A tryptophan sits in a surface loop of our target, a fungal cupin type-1 domain-containing protein, with a glutamate and a proline nearby. Facing it is an 88-residue minibinder that reaches the site with two helices.

Here is the target: MASKQPTKQSVPLSIGKIDSYWSPKIIASLNDAYEIKISKFSGEFIWHSHPDTDELFYIIKGKVLIRLNEPGQNSGLEDVYLDEGDIFVVPKGVMHCPAVVDNDDGTGEAVVMLMEPTGVVNTGNRGFVQGRTNEVGDLRLT

And here is the starting binder: GRRRRRRRKLKEMIESLKDNADYIFGKEDYSEEEIKKSAEKYLKQVFSLYGFGELEDFEEIKKELEKEFKDEKIKKIIIEVAEEILSQ

Predicted starting complex, target first:
């Protein structure tokens, strides 16, 4: 029986391979069921939910705002600010819109690690949204 | 520079508004008052996020909104609310 050698993935080097926003890239998987992804954020994404899956956010760099207080609806939820080193789980079915809080110099970029089940598409219940829906790349294969 | 960064932020803001607006307040069953209330809440969020808060910003924002929105009812309300927010 020939097992594939387990290998490490460098988070700093993986970040350096990302050249676009809102385009999560796989860096690891667990139990063939969950993927760990890295994504760069800028501005705001779209309001969406993932009906059947939770989504974990871990803030590697920058400041992230998870909008939960949906315009036009009364969710009863408050927006959440996340600093570097924070984790936060958006529960399944919860409408949210991730955004980036500008840095002191006006540059608004964050780097976020995500964990969620295999096959989750970033635009969730919104389906295909041109310019927003991205295929999930896999940095383990490069 | 500062001028290129401002242009980039404006384009990003307009794209965000375009991608979110139909979901948030473009539903057929909403009254004009409901649309206006939702637009006020959303536009305050988005203007703050992208750093647009001055009346001088209105002309530039209006120009972009007129290009991007085709529904005259929604467009008129969004532009009206934008002016109200930026005039404060």
């Amino acid at each position: 029986m020939a097992s594939k050698q387990p290998t490490k993935q460098s988070v700093p080097l993986s970040i350096g391979k990302i050249d676009s926003y809102w385009s999560p890239k796989i860096i690891a998987s667990l139990n063939d069921a969950y993927e760990i992804k890295i994504s760069k954020f800028s501005g705001e994404f779209i309001w969406h939910s993932h009906p059947d899956t939770d989504e974990l956010f871990y803030i590697i760099k920058g400041k992230v705002l998870i909008r939960l207080n949906e315009p036009g609806q009364n969710s009863g939820l408050e927006d959440v600010y996340l600093d570097e080193g924070d984790i936060f789980v958006v529960p399944k079915g919860v409408m949210h819109c991730p955004a980036v809080v500008d840095n002191d110099d006006g540059t608004g970029e964050a780097v976020v690690m995500l964990m969620e089940p295999t096959g989750v598409v970033n635009t969730g219940n919104r389906g295909f949204v041109q310019g927003r829906t991205n295929e999930v790349g896999d940095l383990r294969l490069t | 520079g500062r001028r290129r960064r401002r242009r980039r932020k404006l384009k990003e803001m307009i794209e965000s508004l375009k991608d979110n607006a139909d979901y948030i307040f473009g539903k057929e069953d909403y009254s004009e008052e409901e649309i206006k209330k939702s637009a006020e809440k959303y536009l305050k969020q988005v203007f703050s996020l992208y750093g647009f808060g001055e009346l001088e910003d209105f002309e530039e924002i209006k120009k972009e909104l007129e290009k991007e929105f085709k529904d005259e009812k929604i467009k008129k309300i969004i532009i009206e609310v934008a002016e109200e927010i930026l005039s404060q």

Every structure and effect we discuss is computed by a predictive model, and real binding may differ. Mutations are always in the binder. Each variant is built on and compared with the working design, our best so far, which changes only when I say so.

## D19E + S38D

On the first helix, D19 forms a salt bridge with target R132, and on the second, S38 hydrogen-bonds to the backbone of target G72. This variant is predicted to behave as a compromised binder. E19 keeps the bridge, but D38 only rests against G72, so the missing hydrogen bond may contribute.

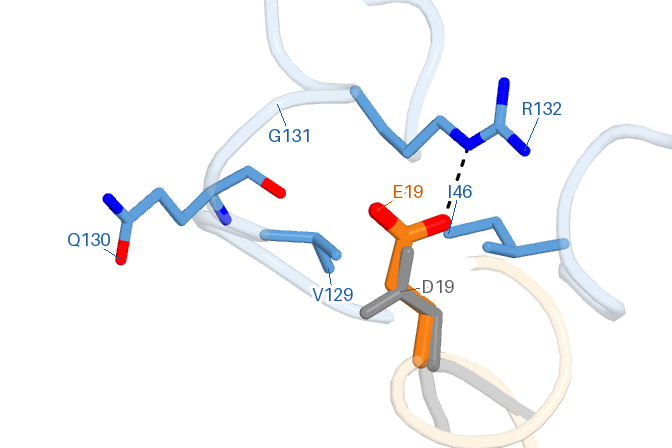
D19E near target V129 and R132, with the old side chain gray, the new one orange and target residues blue. Each close-up shows one of several predicted models, with close polar atoms joined by dashes; a bond that most other predictions lack is treated as absent in the text.

## N20Y

N20, on the first helix, hydrogen-bonds to the backbone of target F45 and W47 and lies against target I46. With tyrosine, predicted binding is severely impaired. No reliable pose emerges, probably because the ring cannot replace a small amide's backbone bonds.

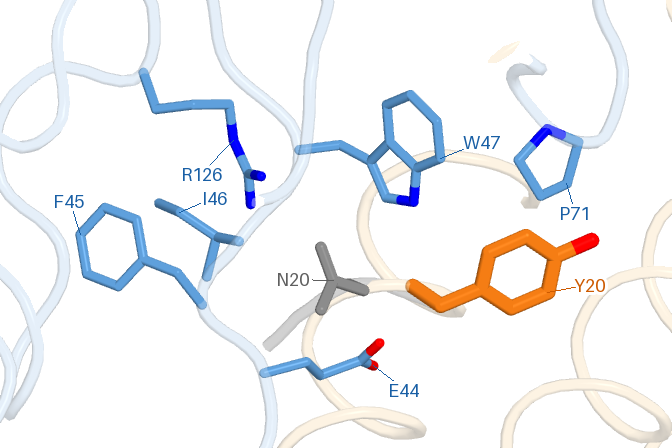
N20Y laid onto the earlier pose, beside target F45, I46 and W47.

## S16R

A turn away, S16 touches and hydrogen-bonds to target E44. The computed effect of arginine is strongly unfavorable. The model cannot place the binder with confidence, suggesting too little room despite the complementary charge.

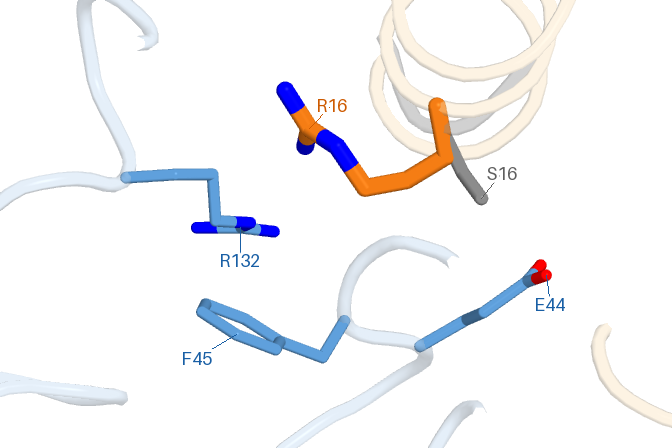
S16R with target E44, F45 and R132.

## R5H + V46N

R5, early in the first helix, grazes target D105 and G106, while V46, on the second, grazes target E44. We get a weaker predicted binder. H5 meets target G106 and N46 hydrogen-bonds to target E44 and R67, but binder S16 loses its bond to E44. We cannot separate the mutations' effects.

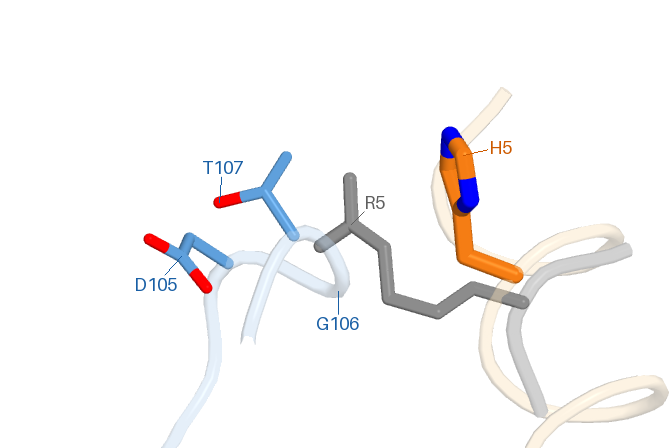
R5H beside target D105, G106 and T107.

## Q45I + V46N

V46N returns with a change at neighboring Q45, which lies against target R67 and makes a backbone hydrogen bond with it. Predicted binding is improved, and this becomes the working design. I45 packs against R67, while N46 again bonds to target E44 and R67. Since V46N appears in both a loss and a gain, its partner mutation seems to matter.

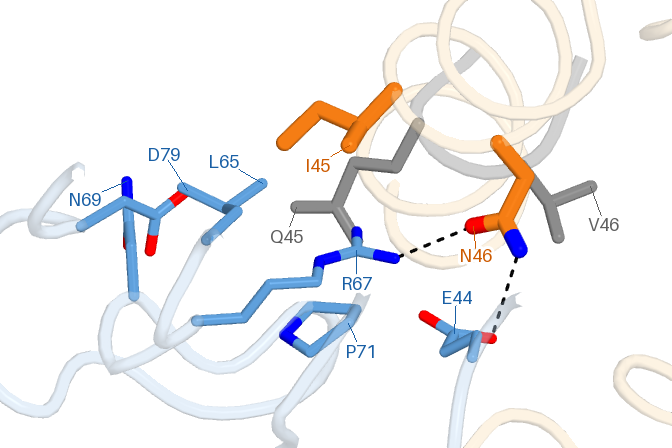
Q45I + V46N with target E44, L65 and R67.

## S16E + Y42R

S16 hydrogen-bonds to target E44, as does Y42 on the second helix, which also contacts target R67 and P71. The expected effect is very unfavorable. There is no dependable pose. Each mutation could bring like charges together, E16 near E44 and R42 near R67.

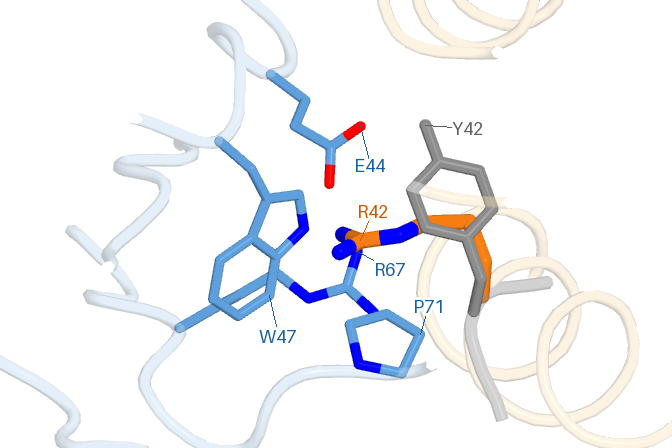
Y42R laid onto the earlier pose, among target E44, W47, R67 and P71.

## D19A + E34D

D19 has its salt bridge to target R132 and a backbone hydrogen bond with target R126, while E34, on the second helix, has no steady partner. The pair behaves as an improved binder in the model, so we carry both forward. A19 keeps only the backbone bond, and D34 stays uninvolved. The bridge appears dispensable, though the contacts do not explain the gain.

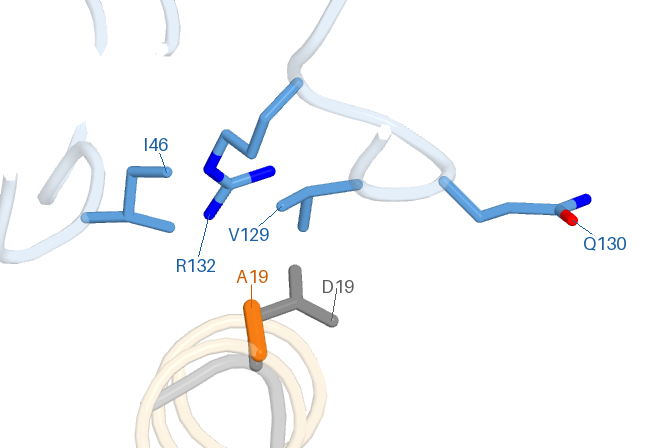
D19A near target I46, V129 and R132.

## Y42H

Y42 hydrogen-bonds to target E44 and rests against it and target P71. Under histidine, computed binding improves, giving us a new working design. H42 keeps the P71 contact and hydrogen-bonds to target E44, W47 and R67. A compact ring that can both donate and accept hydrogen bonds likely suits this mix of partners.

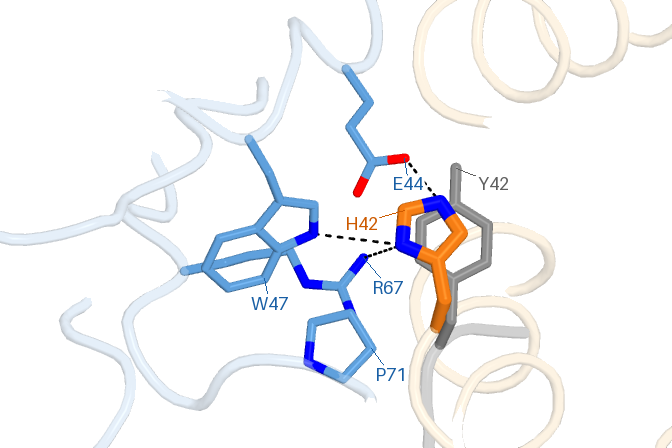
Y42H among target E44, W47, R67 and P71.

## H42I

Now isoleucine replaces that histidine, with its bonds to target E44, W47 and R67. The prediction is sharply unfavorable. No convincing complex forms, plausibly because a branched hydrocarbon leaves those polar groups unsatisfied.

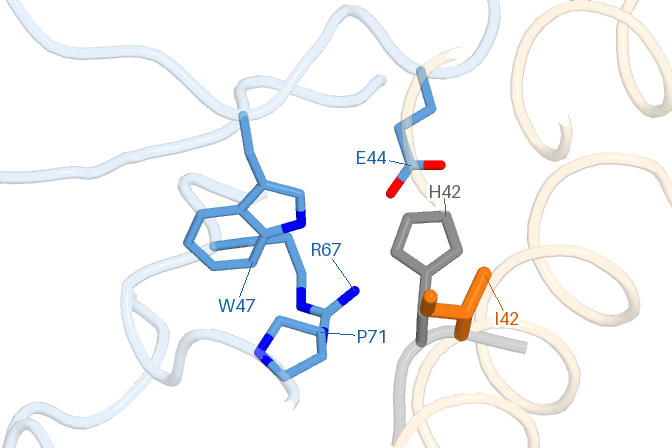
H42I with target E44, W47, R67 and P71.

## R5H + L49M

R5 has no steady contact, and L49, on the second helix, sits against target E44 and A99. This variant is modelled as a badly compromised binder. H5 only brushes the target and M49 keeps leucine's partners, but binder H42 loses its bond to target W47. These modest shifts do not readily explain so large a drop.

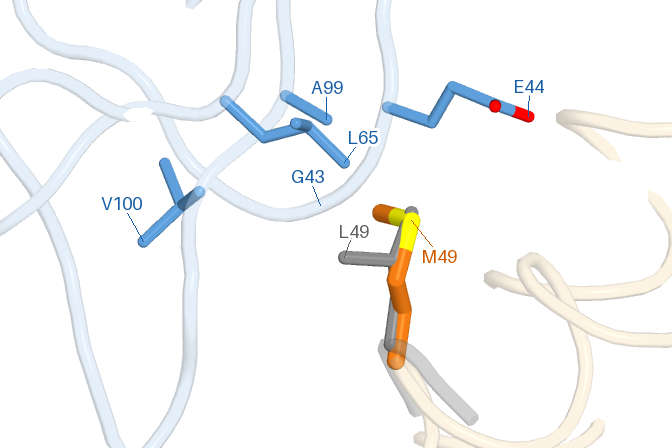
L49M near target E44, L65 and A99.

## S38G

In the working design, S38 only skims target P71 and G72. Predicted binding is essentially preserved with glycine, and we keep serine. G38 skims the same residues, so this side chain probably contributes little.

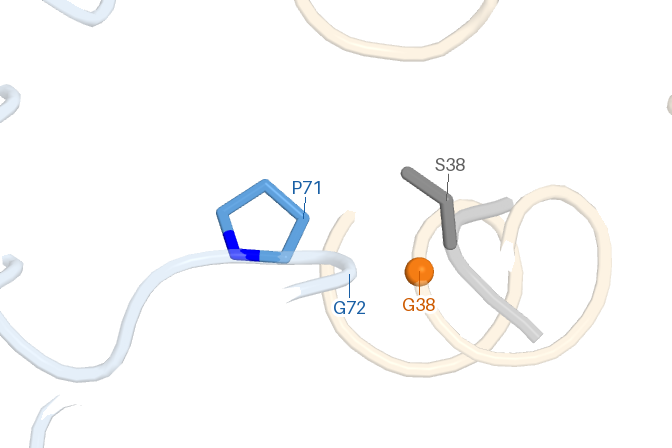
S38G beside target P71 and G72.

## Y50L

Y50, on the second helix, covers target G43 and E44 and hydrogen-bonds to the E44 backbone. The computed effect of leucine is unfavorable. L50 merely grazes target D102, and binder H42 loses its bonds to target E44 and W47. New salt bridges elsewhere apparently cannot make up for tyrosine's ring and hydroxyl.

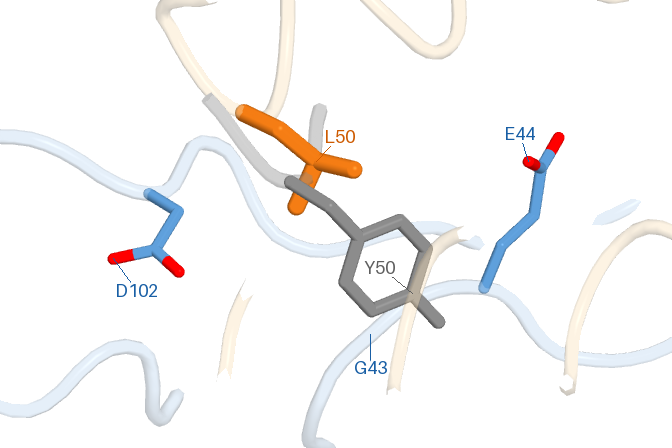
Y50L with target G43, E44 and D102.

## K9N + Y23R

On the first helix, K9 here just brushes target G108, while Y23 lies against target W47, P71 and M95 and hydrogen-bonds to target E70. The model predicts a far poorer binder. It finds no trustworthy pose. Losing the ring from that hydrophobic patch is the likelier cause, though neither mutation is tested alone.

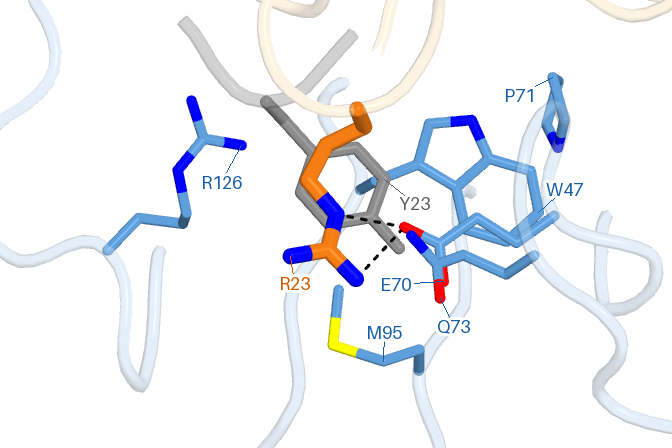
Y23R among target W47, E70, P71 and M95.

## E15Y + Y50W

E15, on the first helix, grazes target G131 and R132, and Y50 holds target G43 and E44. Binding is expected to be heavily impaired. Y15 reaches target Q130 and R132. W50 still packs in place, but bonds to the backbone of target V100 instead of E44, and binder H42 loses its bond to target W47. The larger ring may shift the helix, though Y15 could share the blame.

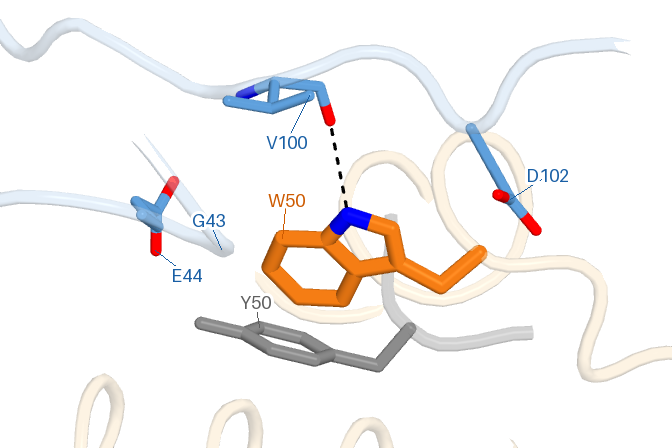
Y50W with target G43, E44 and V100.

## R5A + I24L

At this point neither R5 nor I24, both on the first helix, has a steady target contact. The predicted effect is favorable, and both mutations join the working design. L24 reaches target P71, while A5 stays clear. Leucine's shape may suit the proline, or both residues may simply favor the helix.

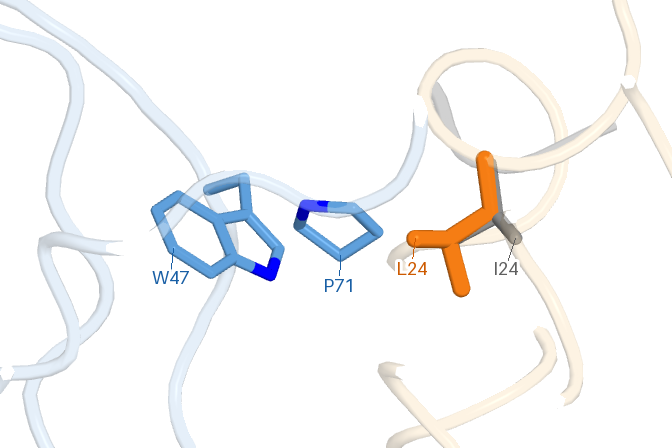
I24L beside target W47 and P71.

## L49R

L49 rests on target E44 and A99. With arginine, the design behaves as a much weaker binder in the model. No pose is well supported, perhaps because a long, charged side chain fits poorly in this partly nonpolar spot.

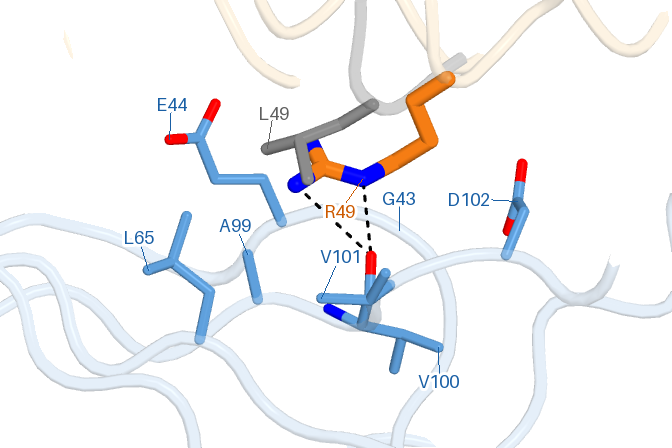
L49R among target E44, L65 and A99.

## N20S + K27E

N20 bonds to the backbone of target F45 and W47, and K27, in the loop between the helices, skims target Q73. Computed binding is greatly impaired. The binder finds no settled position. Serine may be too short to reproduce asparagine's bonds, although K27E could also contribute.

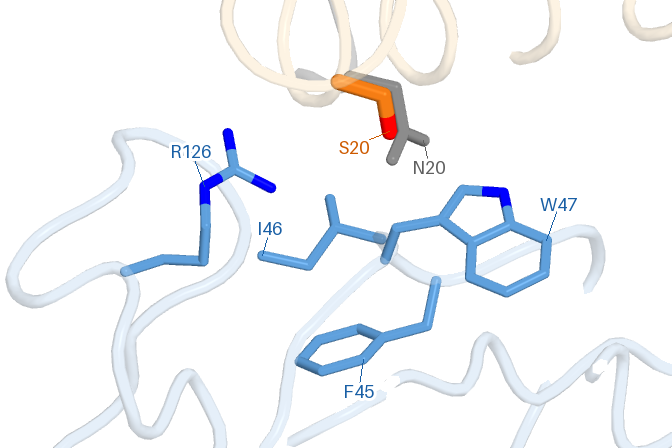
N20S with target F45, I46 and W47.

## A19F + K41I

A19 makes a backbone bond with target R126. K41, on the second helix, runs along target N69, E70 and P71, hydrogen-bonding to N69 and the E70 backbone. The forecast is strongly unfavorable. Without a credible pose, we can only suspect the loss of lysine's bonds, crowding by phenylalanine, or both.

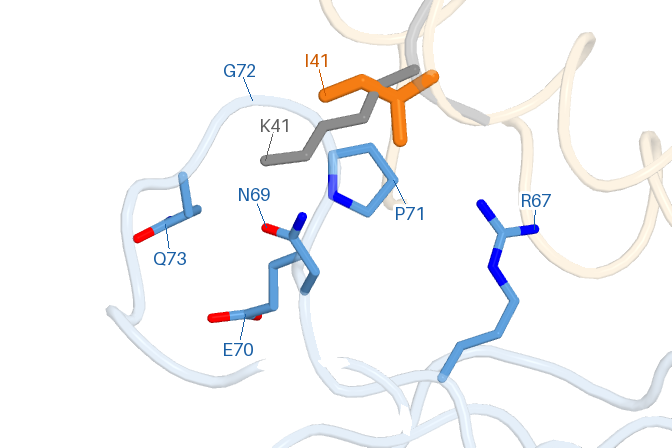
K41I laid onto the earlier pose, beside target N69, E70 and P71.

## N20D + N46H

N20 bonds to the backbone of target F45 and W47, and N46 to target E44. This variant is predicted to be a severely compromised binder. H46 keeps its bond, though binder H42 loses its own to E44. D20 gains a salt bridge with target R126 but gives up the F45 bond. Aspartate lacks asparagine's hydrogen-bond donor, which may explain part of the drop.

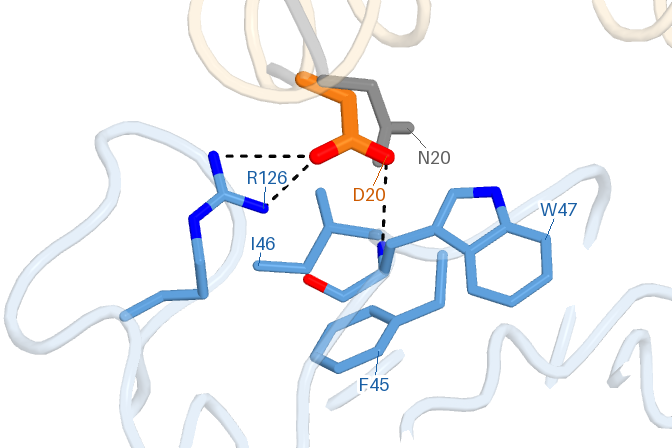
N20D with target F45, W47 and R126.

## What this target wants

The best design carries R5A + D19A + I24L + E34D + Y42H + Q45I + N46 in place of valine, and is predicted to bind far better than the start, with a confidently modelled interface.

Here is its sequence: GRRRARRRKLKEMIESLKANADYLFGKEDYSEEDIKKSAEKHLKINFSLYGFGELEDFEEIKKELEKEFKDEKIKKIIIEVAEEILSQ

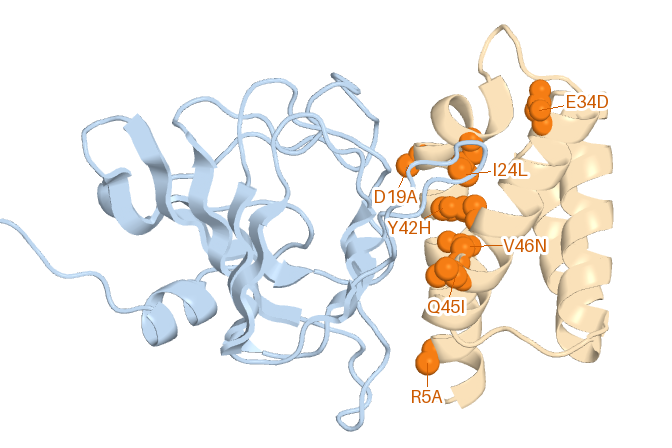
The final complex, with the target pale blue, the binder pale orange and side chains that differ from the start as orange spheres.

The predictions favor precise polar contacts around the target loop from G43 to W47. On the binder, that means asparagine at 20 for the loop's backbone, histidine at 42 for target E44, W47 and R67, and tyrosine at 50 over target G43 and E44. A small residue seems best at 16.

With less certainty, since these positions changed in pairs, they favor tyrosine at 23 against target W47 and M95, lysine at 41 along target N69 to P71, alanine at 19 and asparagine at 46. Aliphatic side chains fill in at 24, 45 and 49, against target P71, R67 and A99 respectively.

They argue against bulk at 16 or 20, a purely nonpolar residue at 42 or 50, and arginine at 49. Salt bridges are a poor guide here, since predicted binding improves in a variant that loses one and falls in others that gain them.